The target was a DUF4258 domain-containing protein from the Microgenomates group.

Target sequence: MNNKYGGLIWTDHVLSRMQERDIKQSDVLAAWRNPDSSRYNRSKRNWTYIRDFGKQKIGIIAKKNENNEWIMLSVWLKE

Starting antibody Fv, with VH and VL each numbered sequentially: VH: QVQLVESGPALVKPTQTLTLTCSFSGFSASTSGAETSWIRQPPGKALEWLALIFGNHAKFYSSSLKTRLTISKDTSKSQVVLTMTNMDPVDTATYYCARPGPPDLHYDDSIALWGRGTLVTVSS VL: QPVLTQPPSASGTPGQRVTISCSGSSSNIGKDTVSWYQQVPGTAPKLLIYGNNKRPSGVPDRFSGSKSATSASLAISGLQSEDEADYYCAAEDDSGTLYTVFGGGTKLTVL

In silico complex, binder last:
């Protein structure tokens, strides 16, 4: 797994959690890029994105930093 | 069932601003906001990627053309718009919009669906 | 300028096998998947191969793709006259901001 991939910056913490849970980086990237729904949290200044692939559903929290870079903050998967 | 149609064709003069619209239909609401890319091809030349906007509205541009390009999405009209400022004769090309197919034909979000292309001629 | 290097032309006779190479770098092919597009002159490109070696529905199995390190290859077996077209490889590059890079294209002639 790569810390800079697909237009996102992935923290070591997120990648470690993904490895523990057997979550593929490519699936998370697809959910971030083309979500079924999105919501902005004004108080935390971040976004929640959700995509339902049918066999699995992936949720993401990400934000855009001051350098205009997208940072992956959190990811979950439900089968 | 999904169709993409670029606006045009267009004849523009040098220094003018080009505006292209990609209209799409046949996508379900569950795939709303799917990514759209713009690619151009000068006559007899290779494909050149210009810009994309993802379903999440994140935008990315060709580094050499970044200062001249703006991409936006109007989900209420099922349209993606590309604006390119300061047109020059070297920008004469066929311009394509393209995107992934519907959910059962996503192919890992690969660019499976291309518009027919629209000729943009820049002439003094 | 394309970052992915392809031979400008290739040729073969009907029934033969032809390969088209695509050479990239660690920031594109070495890091992400390769797709291939077929373009018949006067028409829009058509997705031929995705995910290095997968075929979309409707693409014959005589088309195959492979990837090794920072290079990719398209193979066409059982060459047919309708295979005469331009072929482009493509990959995402993230050495700086994200962008899609195309190869320079290969004109395939069926002799």
């Amino acid at each position: 797994m790569n810390n800079k991939y697909g237009g996102l910056i992935w923290t070591d913490h997120v990648l470690s959690r993904m490895q523990e849970r057997d979550i593929k980086q490519s699936d998370v990237l697809a959910a971030w890029r083309n979500p079924d729904s999105s919501r902005y949290n004004r108080s935390k200044r971040n976004w929640t994105y959700i995509r339902d692939f049918g066999k699995q559903k992936i949720g993401i929290i990400a934000k855009k930093n001051e350098n205009n870079e997208w940072i992956m903050l959190s990811v979950w998967l439900k089968e | 069932q999904v169709q993409l149609v670029e606006s045009g064709p267009a004849l523009v003069k040098p220094t003018q601003t080009l505006t292209l619209t990609c209209s799409f239909s046949g996508f379900s609401a569950s795939t709303s906001g799917a990514e759209t890319s713009w690619i151009r091809q000068p006559p007899g030349k290779a494909l050149e990627w210009l810009a994309l906007i993802f379903g999440n509205h994140a935008k990315f541009y060709s580094s050499s053309l970044k200062t001249r390009l703006t991409i936006s999405k109007d989900t209420s009209k099922s349209q993606v718009v590309l604006t390119m400022t300061n047109m020059d004769p070297v920008d004469t090309a066929t311009y394509y919009c393209a995107r992934p197919g519907p959910p059962d034909l996503h192919y890992d979000d690969s660019i499976a669906l291309w518009g027919r292309g629209t000729l943009v001629t820049v002439s003094s | 300028q394309p970052v992915l290097t392809q031979p400008p032309s290739a040729s073969g006779t009907p029934g033969q096998r032809v390969t088209i190479s695509c050479s990239g770098s660690s920031s594109n092919i070495g890091k992400d998947t390769v797709s291939w597009y077929q373009q018949v002159p006067g028409t829009a490109p058509k997705l031929l191969i995705y995910g290095n070696n997968k075929r979309p529905s409707g693409v014959p199995d005589r088309f195959s793709g492979s990837k090794s390190a920072t290079s990719a290859s398209l193979a066409i077996s059982g060459l047919q006259s309708e295979d005469e077209a331009d072929y482009y490889c493509a990959a995402e590059d993230d050495s700086g901001t994200l962008y899609t890079v195309f190869g320079g294209g290969t004109k395939l002639t069926v002799l």

All complexes were predicted, and all effects on binding were computed from them rather than measured.

## VH F54Y and VL G96A

This variant was predicted to bind far more weakly than the starting design. VH F54 had rested against target W32 and R33; tyrosine added a hydrogen bond to R33 but left W32. VL A96 lost glycine's backbone hydrogen bond to target K4, and packing on target N2 and Y5 also disappeared. The starting Fv remained the working design.

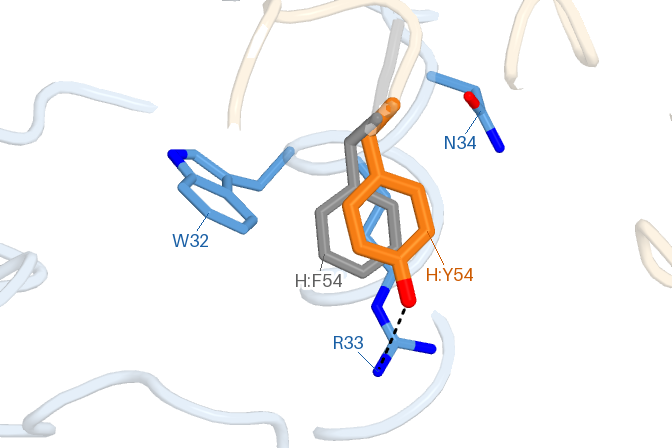
VH F54Y beside target W32, R33 and N34, with the old side chain gray, the new one orange and target residues blue. Only one of the repeated predictions is pictured each time, with dashes for its possible hydrogen bonds; a bond that most other predictions lack is treated as absent in the text.

## VL D32K and S95R

With these mutations, the target was expected to be held less tightly. VL K32 still lay against target Y5 but lacked aspartate's hydrogen bond, and VL R95 found no steady partner. Elsewhere, a salt bridge formed between VH E35 and target R33, while one between VH D109 and target R51 broke. Neither mutation was kept.

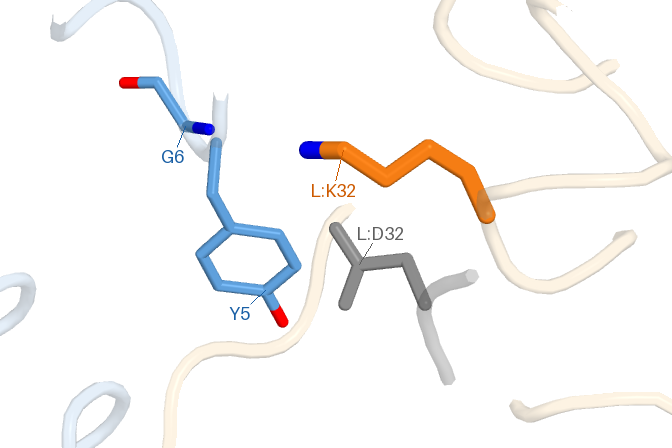
VL D32K beside target Y5 and G6.

## VL G96E and L98N

Introducing this pair brought a large decline in predicted binding, and it was dropped. VL L98 had covered target G6 and G7, whereas neither new residue made a lasting contact. VH F60 also left target G7. Glycines leave their backbone accessible, and leucine probably covered that surface better than a small polar amide could.

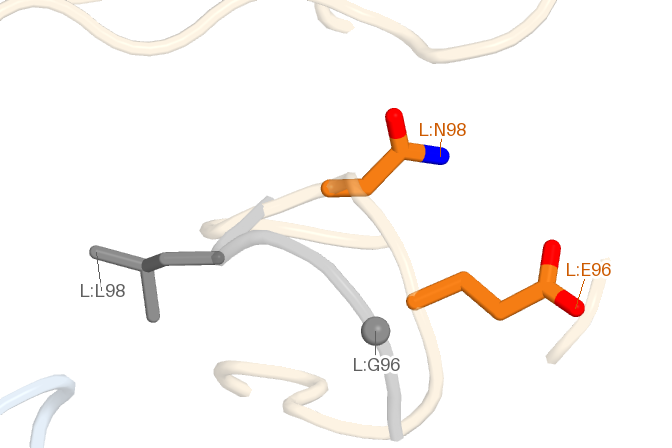
VL L98N and G96E, with the old binder overlaid on the new pose.

## VH N56T and VL E92F

Modelled binding was far weaker than in the working design, which was retained. VH N56 had nestled among target W32, R33, P35 and Y49, hydrogen-bonding to the backbone of the first two. VL E92 had formed a salt bridge with target R33, something phenylalanine cannot do. The variant could not be placed reliably, so its contacts were unknown.

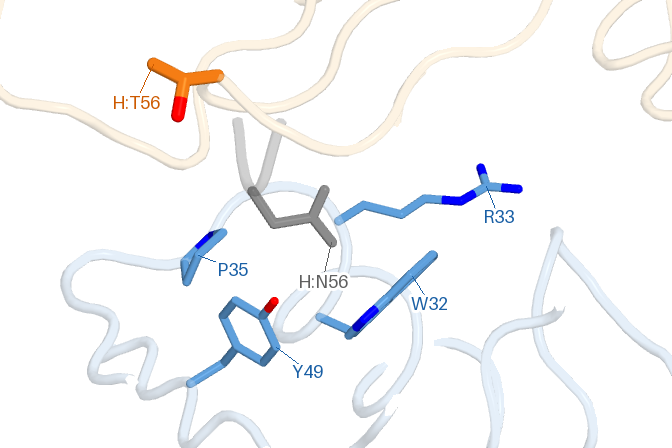
VH N56T overlaid on the earlier pose, with target W32, R33, P35 and Y49.

## VH A34G and N56M

Had these mutations been adopted, the predicted hold on the target would have been much weaker. VH A34 had only grazed target N34, while methionine removed the hydrogen-bonding amide of VH N56. That loss seemed the likelier cause, but no dependable binding arrangement emerged to confirm it.

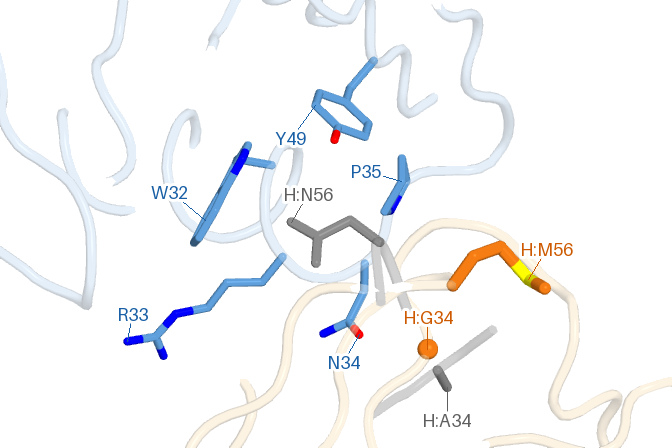
VH N56M and A34G overlaid on the earlier pose, with target W32, R33, N34, P35 and Y49.

## VH H106E and D109Q

These mutations produced essentially no shift in computed binding and were not kept. VH Q109 exchanged aspartate's hydrogen bond to target N34 and salt bridge to R51 for a hydrogen bond to target Y5. VH E106 lost a marginal contact with target R51, while VL D94 gained a bond to the target G6 backbone. The salt bridge therefore appeared replaceable.

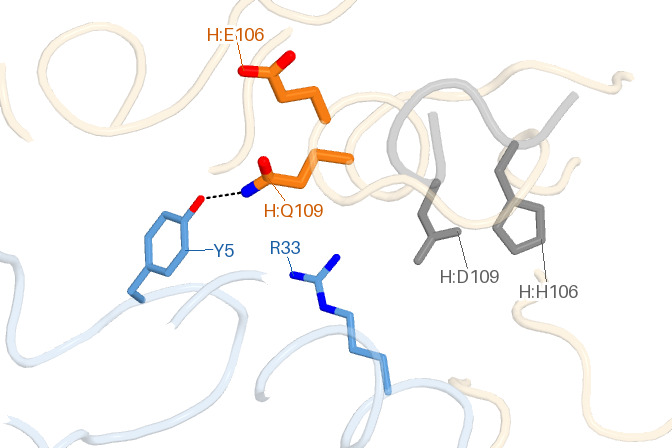
VH D109Q and H106E near target Y5 and R33, with the old binder overlaid on the new pose.

## VH G55A and N56S

The variant was predicted to bind much less strongly and was discarded. VH G55 and N56 had both hydrogen-bonded to target R33, backbone to backbone. An added methyl group may have crowded this close approach, and serine may have lacked asparagine's reach, but the new pose was too uncertain to tell.

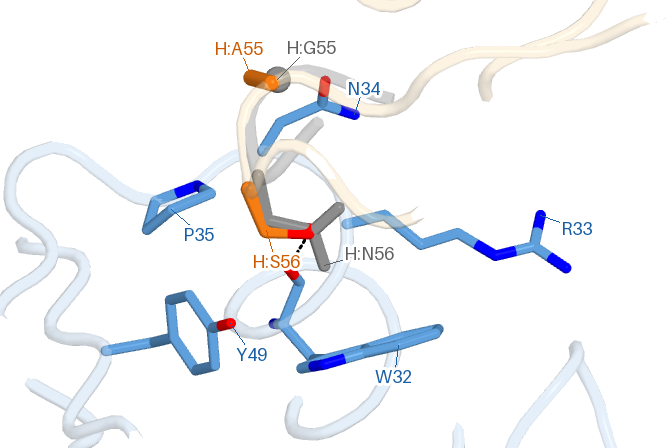
VH N56S and G55A beside target W32, R33, N34, P35 and Y49.

## VH A58V and VL D94N

With this pair in place, the target was expected to be held more tightly. VH V58 kept alanine's contacts with target W32 and W70, plausibly offering their rings more nonpolar surface. VL D94 had only brushed the target, whereas asparagine settled against target Y5 and hydrogen-bonded to the G6 backbone. The bond from VL G96 to target K4 was lost. Both mutations entered the working design, their separate contributions unresolved.

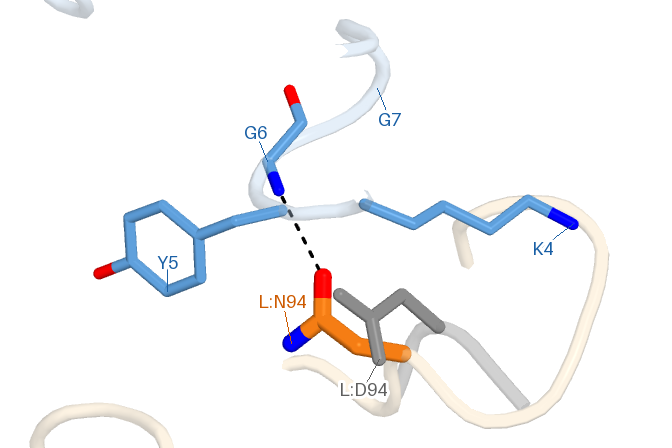
VL D94N beside target K4, Y5, G6 and G7.

## VL E92A and G96L

Introducing these mutations caused a steep fall in predicted binding. VL A92 lost the salt bridge to target R33, and VL D32 separated from target Y5. VL L96 reached target K4, I9 and E69, where glycine had only skimmed K4, but the added packing apparently could not compensate. The pair was set aside.

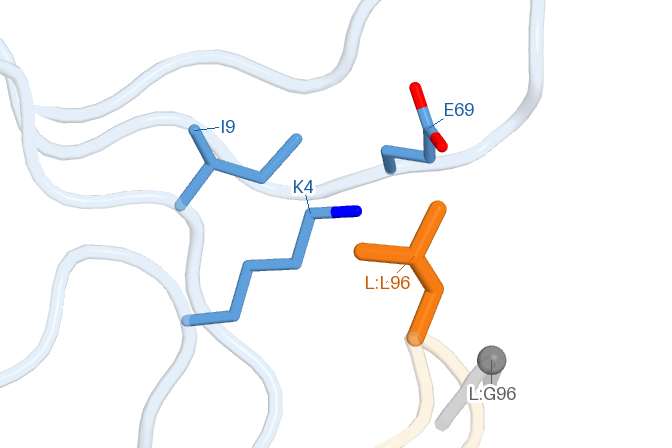
VL G96L near target K4, I9 and E69, with the old binder overlaid on the new pose.

## VH S30D and F54L

This variant bound less strongly in the model, leaving the working design unchanged. VH position 30 made no steady contact before or after. VH L54 touched target W32 and R33, whereas phenylalanine at this stage touched only R33, and VH E35 gained a salt bridge to that arginine. These contacts did not explain the decline.

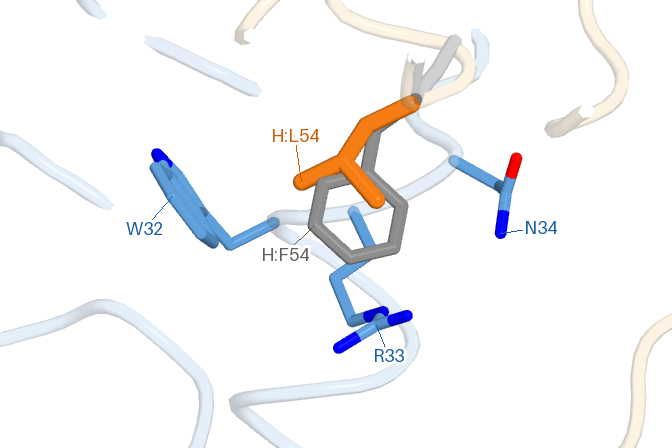
VH F54L beside target W32, R33 and N34.

## VH G55S and VL D32N

Adopting this pair would have greatly loosened the predicted hold on the target, so it was left out. The VH G55 backbone had bonded to target R33 and N34, and VL D32 to target Y5. No trustworthy pose was obtained. As with alanine, a side chain at VH position 55 may have disturbed the loop, although the lost VL charge could also have mattered.

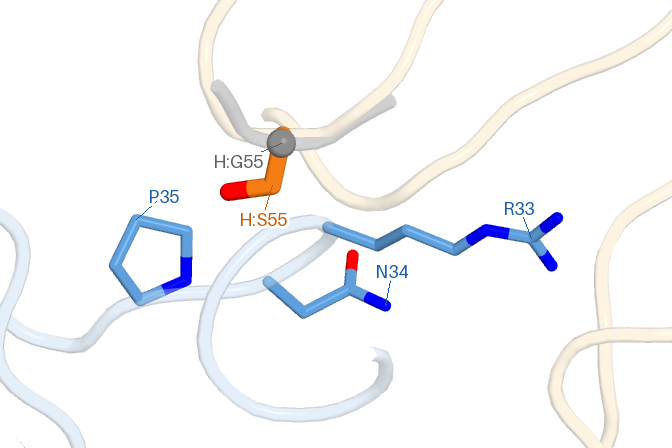
VH G55S beside target R33, N34 and P35.

## VH F54W and D109E

These mutations gave a large drop in computed binding and were rejected. VH W54 added contact with target W32, and VH E109 reached target R33, whereas aspartate had by then no steady partner. However, VH F60 left target G7 and VL D32 left target Y5. The larger side chains may have made local contacts at the expense of the wider fit.

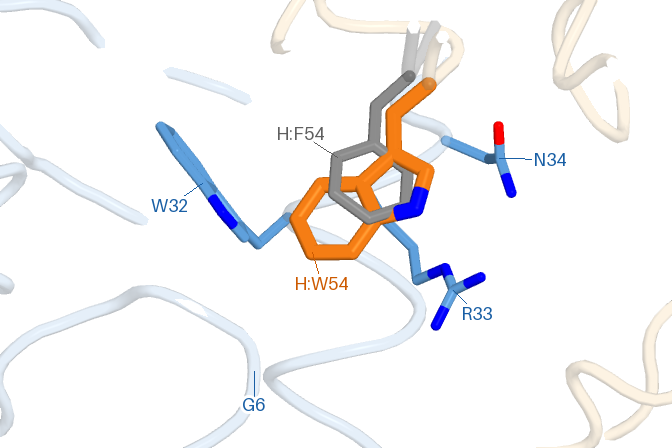
VH F54W beside target G6, W32, R33 and N34.

## VH D108T and D109T

The variant was predicted to bind more strongly than the working design, and both mutations were carried forward. Neither aspartate had been engaging the target steadily. VH T108 now leaned on target R33, VH T109 stayed free, and VH H106 gained a hydrogen bond to target D27. Replacing adjacent charges with neutral, branched side chains may have helped CDR-H3 settle, though neither mutation was tested alone.

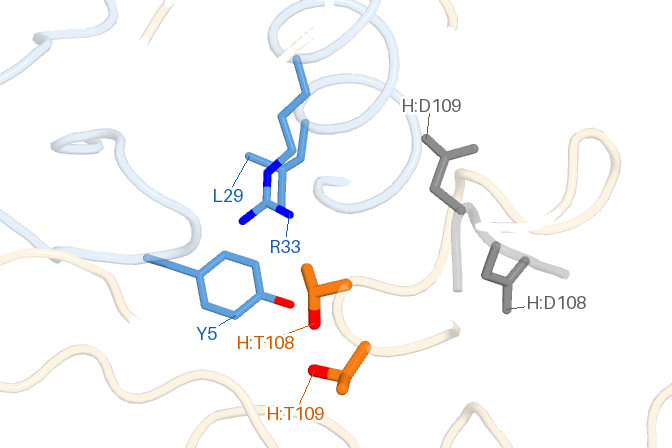
VH D109T and D108T near target Y5, L29 and R33, with the old binder overlaid on the new pose.

## VH G33D and VL L98I

With these mutations, the target was expected to be held far more weakly. VH D33, like glycine, scarcely met target N34. VL I98 kept leucine's contact with target G6 but lost G7, as did VH F60. The binder shifted, and hydrogen bonds to target D27 and K4 broke. Either the new charge or isoleucine's different branching could have been responsible, and neither was retained.

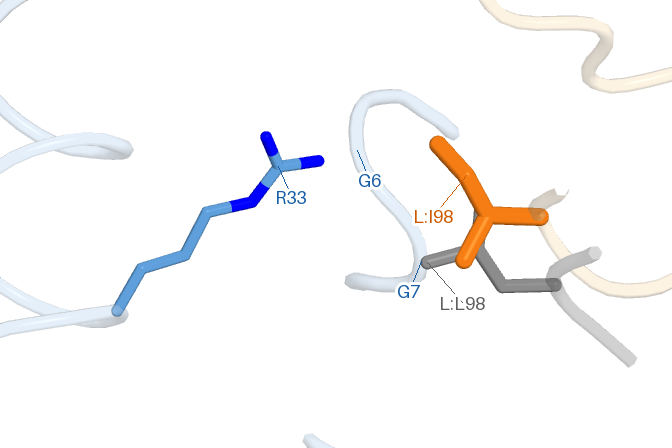
VL L98I beside target G6, G7 and R33.

## VH L105R and VL D32Y

Introducing this pair sharply reduced predicted binding, and the working design stood. VH L105 had lightly touched target A30, N34 and R51, so arginine may have met repulsion from R51. Tyrosine replaced the compact carboxylate that had bonded to target Y5. Without a reliable pose, any explanation remained tentative.

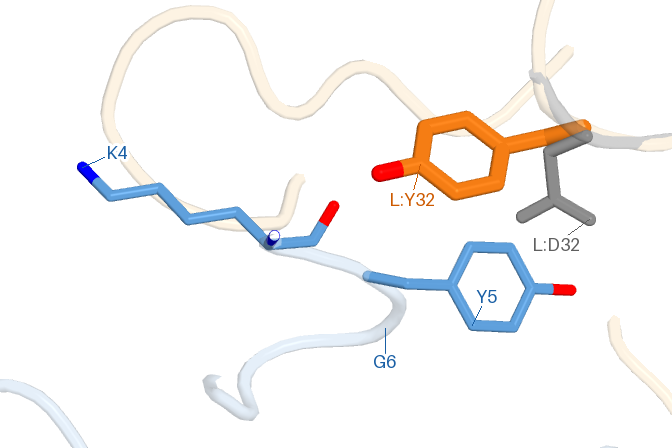
VL D32Y overlaid on the earlier pose, with target K4, Y5 and G6.

## VH T108L and VL D32L

This variant was modelled as binding far less strongly and was not adopted. The leucines preserved packing on target R33 and Y5, respectively, but VL L32 could not hydrogen-bond to the tyrosine. VL E92 also lost its salt bridge, VL K31 its bond to target K4, and VL N94 its packing on target Y5. Nonpolar contact seemed a poor substitute for this polar network.

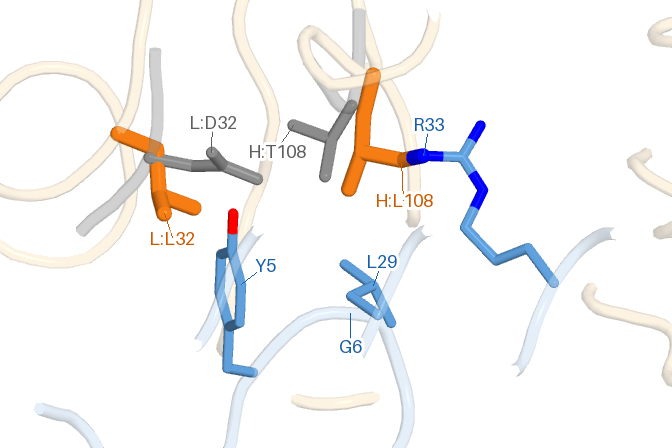
VH T108L and VL D32L beside target Y5, G6, L29 and R33.

## What the predictions favored

The best design combined VH A58V, D108T and D109T with VL D94N. It had a confidently modelled interface and was predicted to bind far better than the starting Fv.

Final sequence: VH: QVQLVESGPALVKPTQTLTLTCSFSGFSASTSGAETSWIRQPPGKALEWLALIFGNHVKFYSSSLKTRLTISKDTSKSQVVLTMTNMDPVDTATYYCARPGPPDLHYTTSIALWGRGTLVTVSS VL: QPVLTQPPSASGTPGQRVTISCSGSSSNIGKDTVSWYQQVPGTAPKLLIYGNNKRPSGVPDRFSGSKSATSASLAISGLQSEDEADYYCAAEDNSGTLYTVFGGGTKLTVL

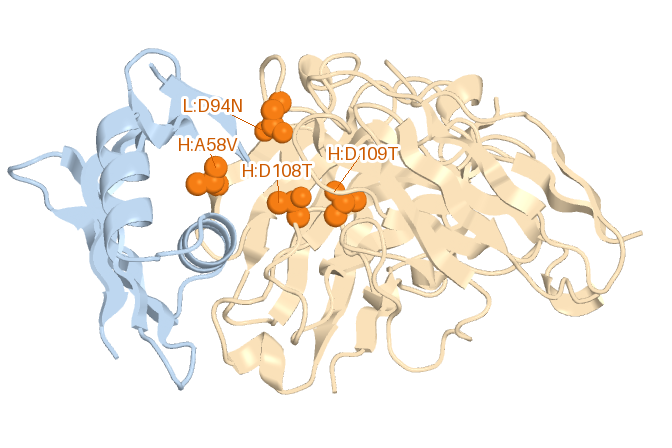
The final complex, with the target pale blue, the binder pale orange and mutated side chains as orange spheres.

The predictions favored a binder that fitted CDR-H2 closely against target W32 to P35. This called for glycine at VH 55, asparagine at VH 56, and nonpolar support from VH F54 and V58. Target R33 was best served by an acid at VL 92 and packing from VH T108, within a less acidic CDR-H3 whose H106 reached target D27. Along target Y5 to G7, the preferred partners were VL D32 and N94 for hydrogen bonds, and VL L98 and VH F60 for covering the glycines.

The models argued against adding side chains at VH G55 or VL G96, replacing VH F54, VH N56 or VL L98, and removing the acids at VL 32 and 92. Because every mutation came with a partner, these preferences for individual positions remained inferences.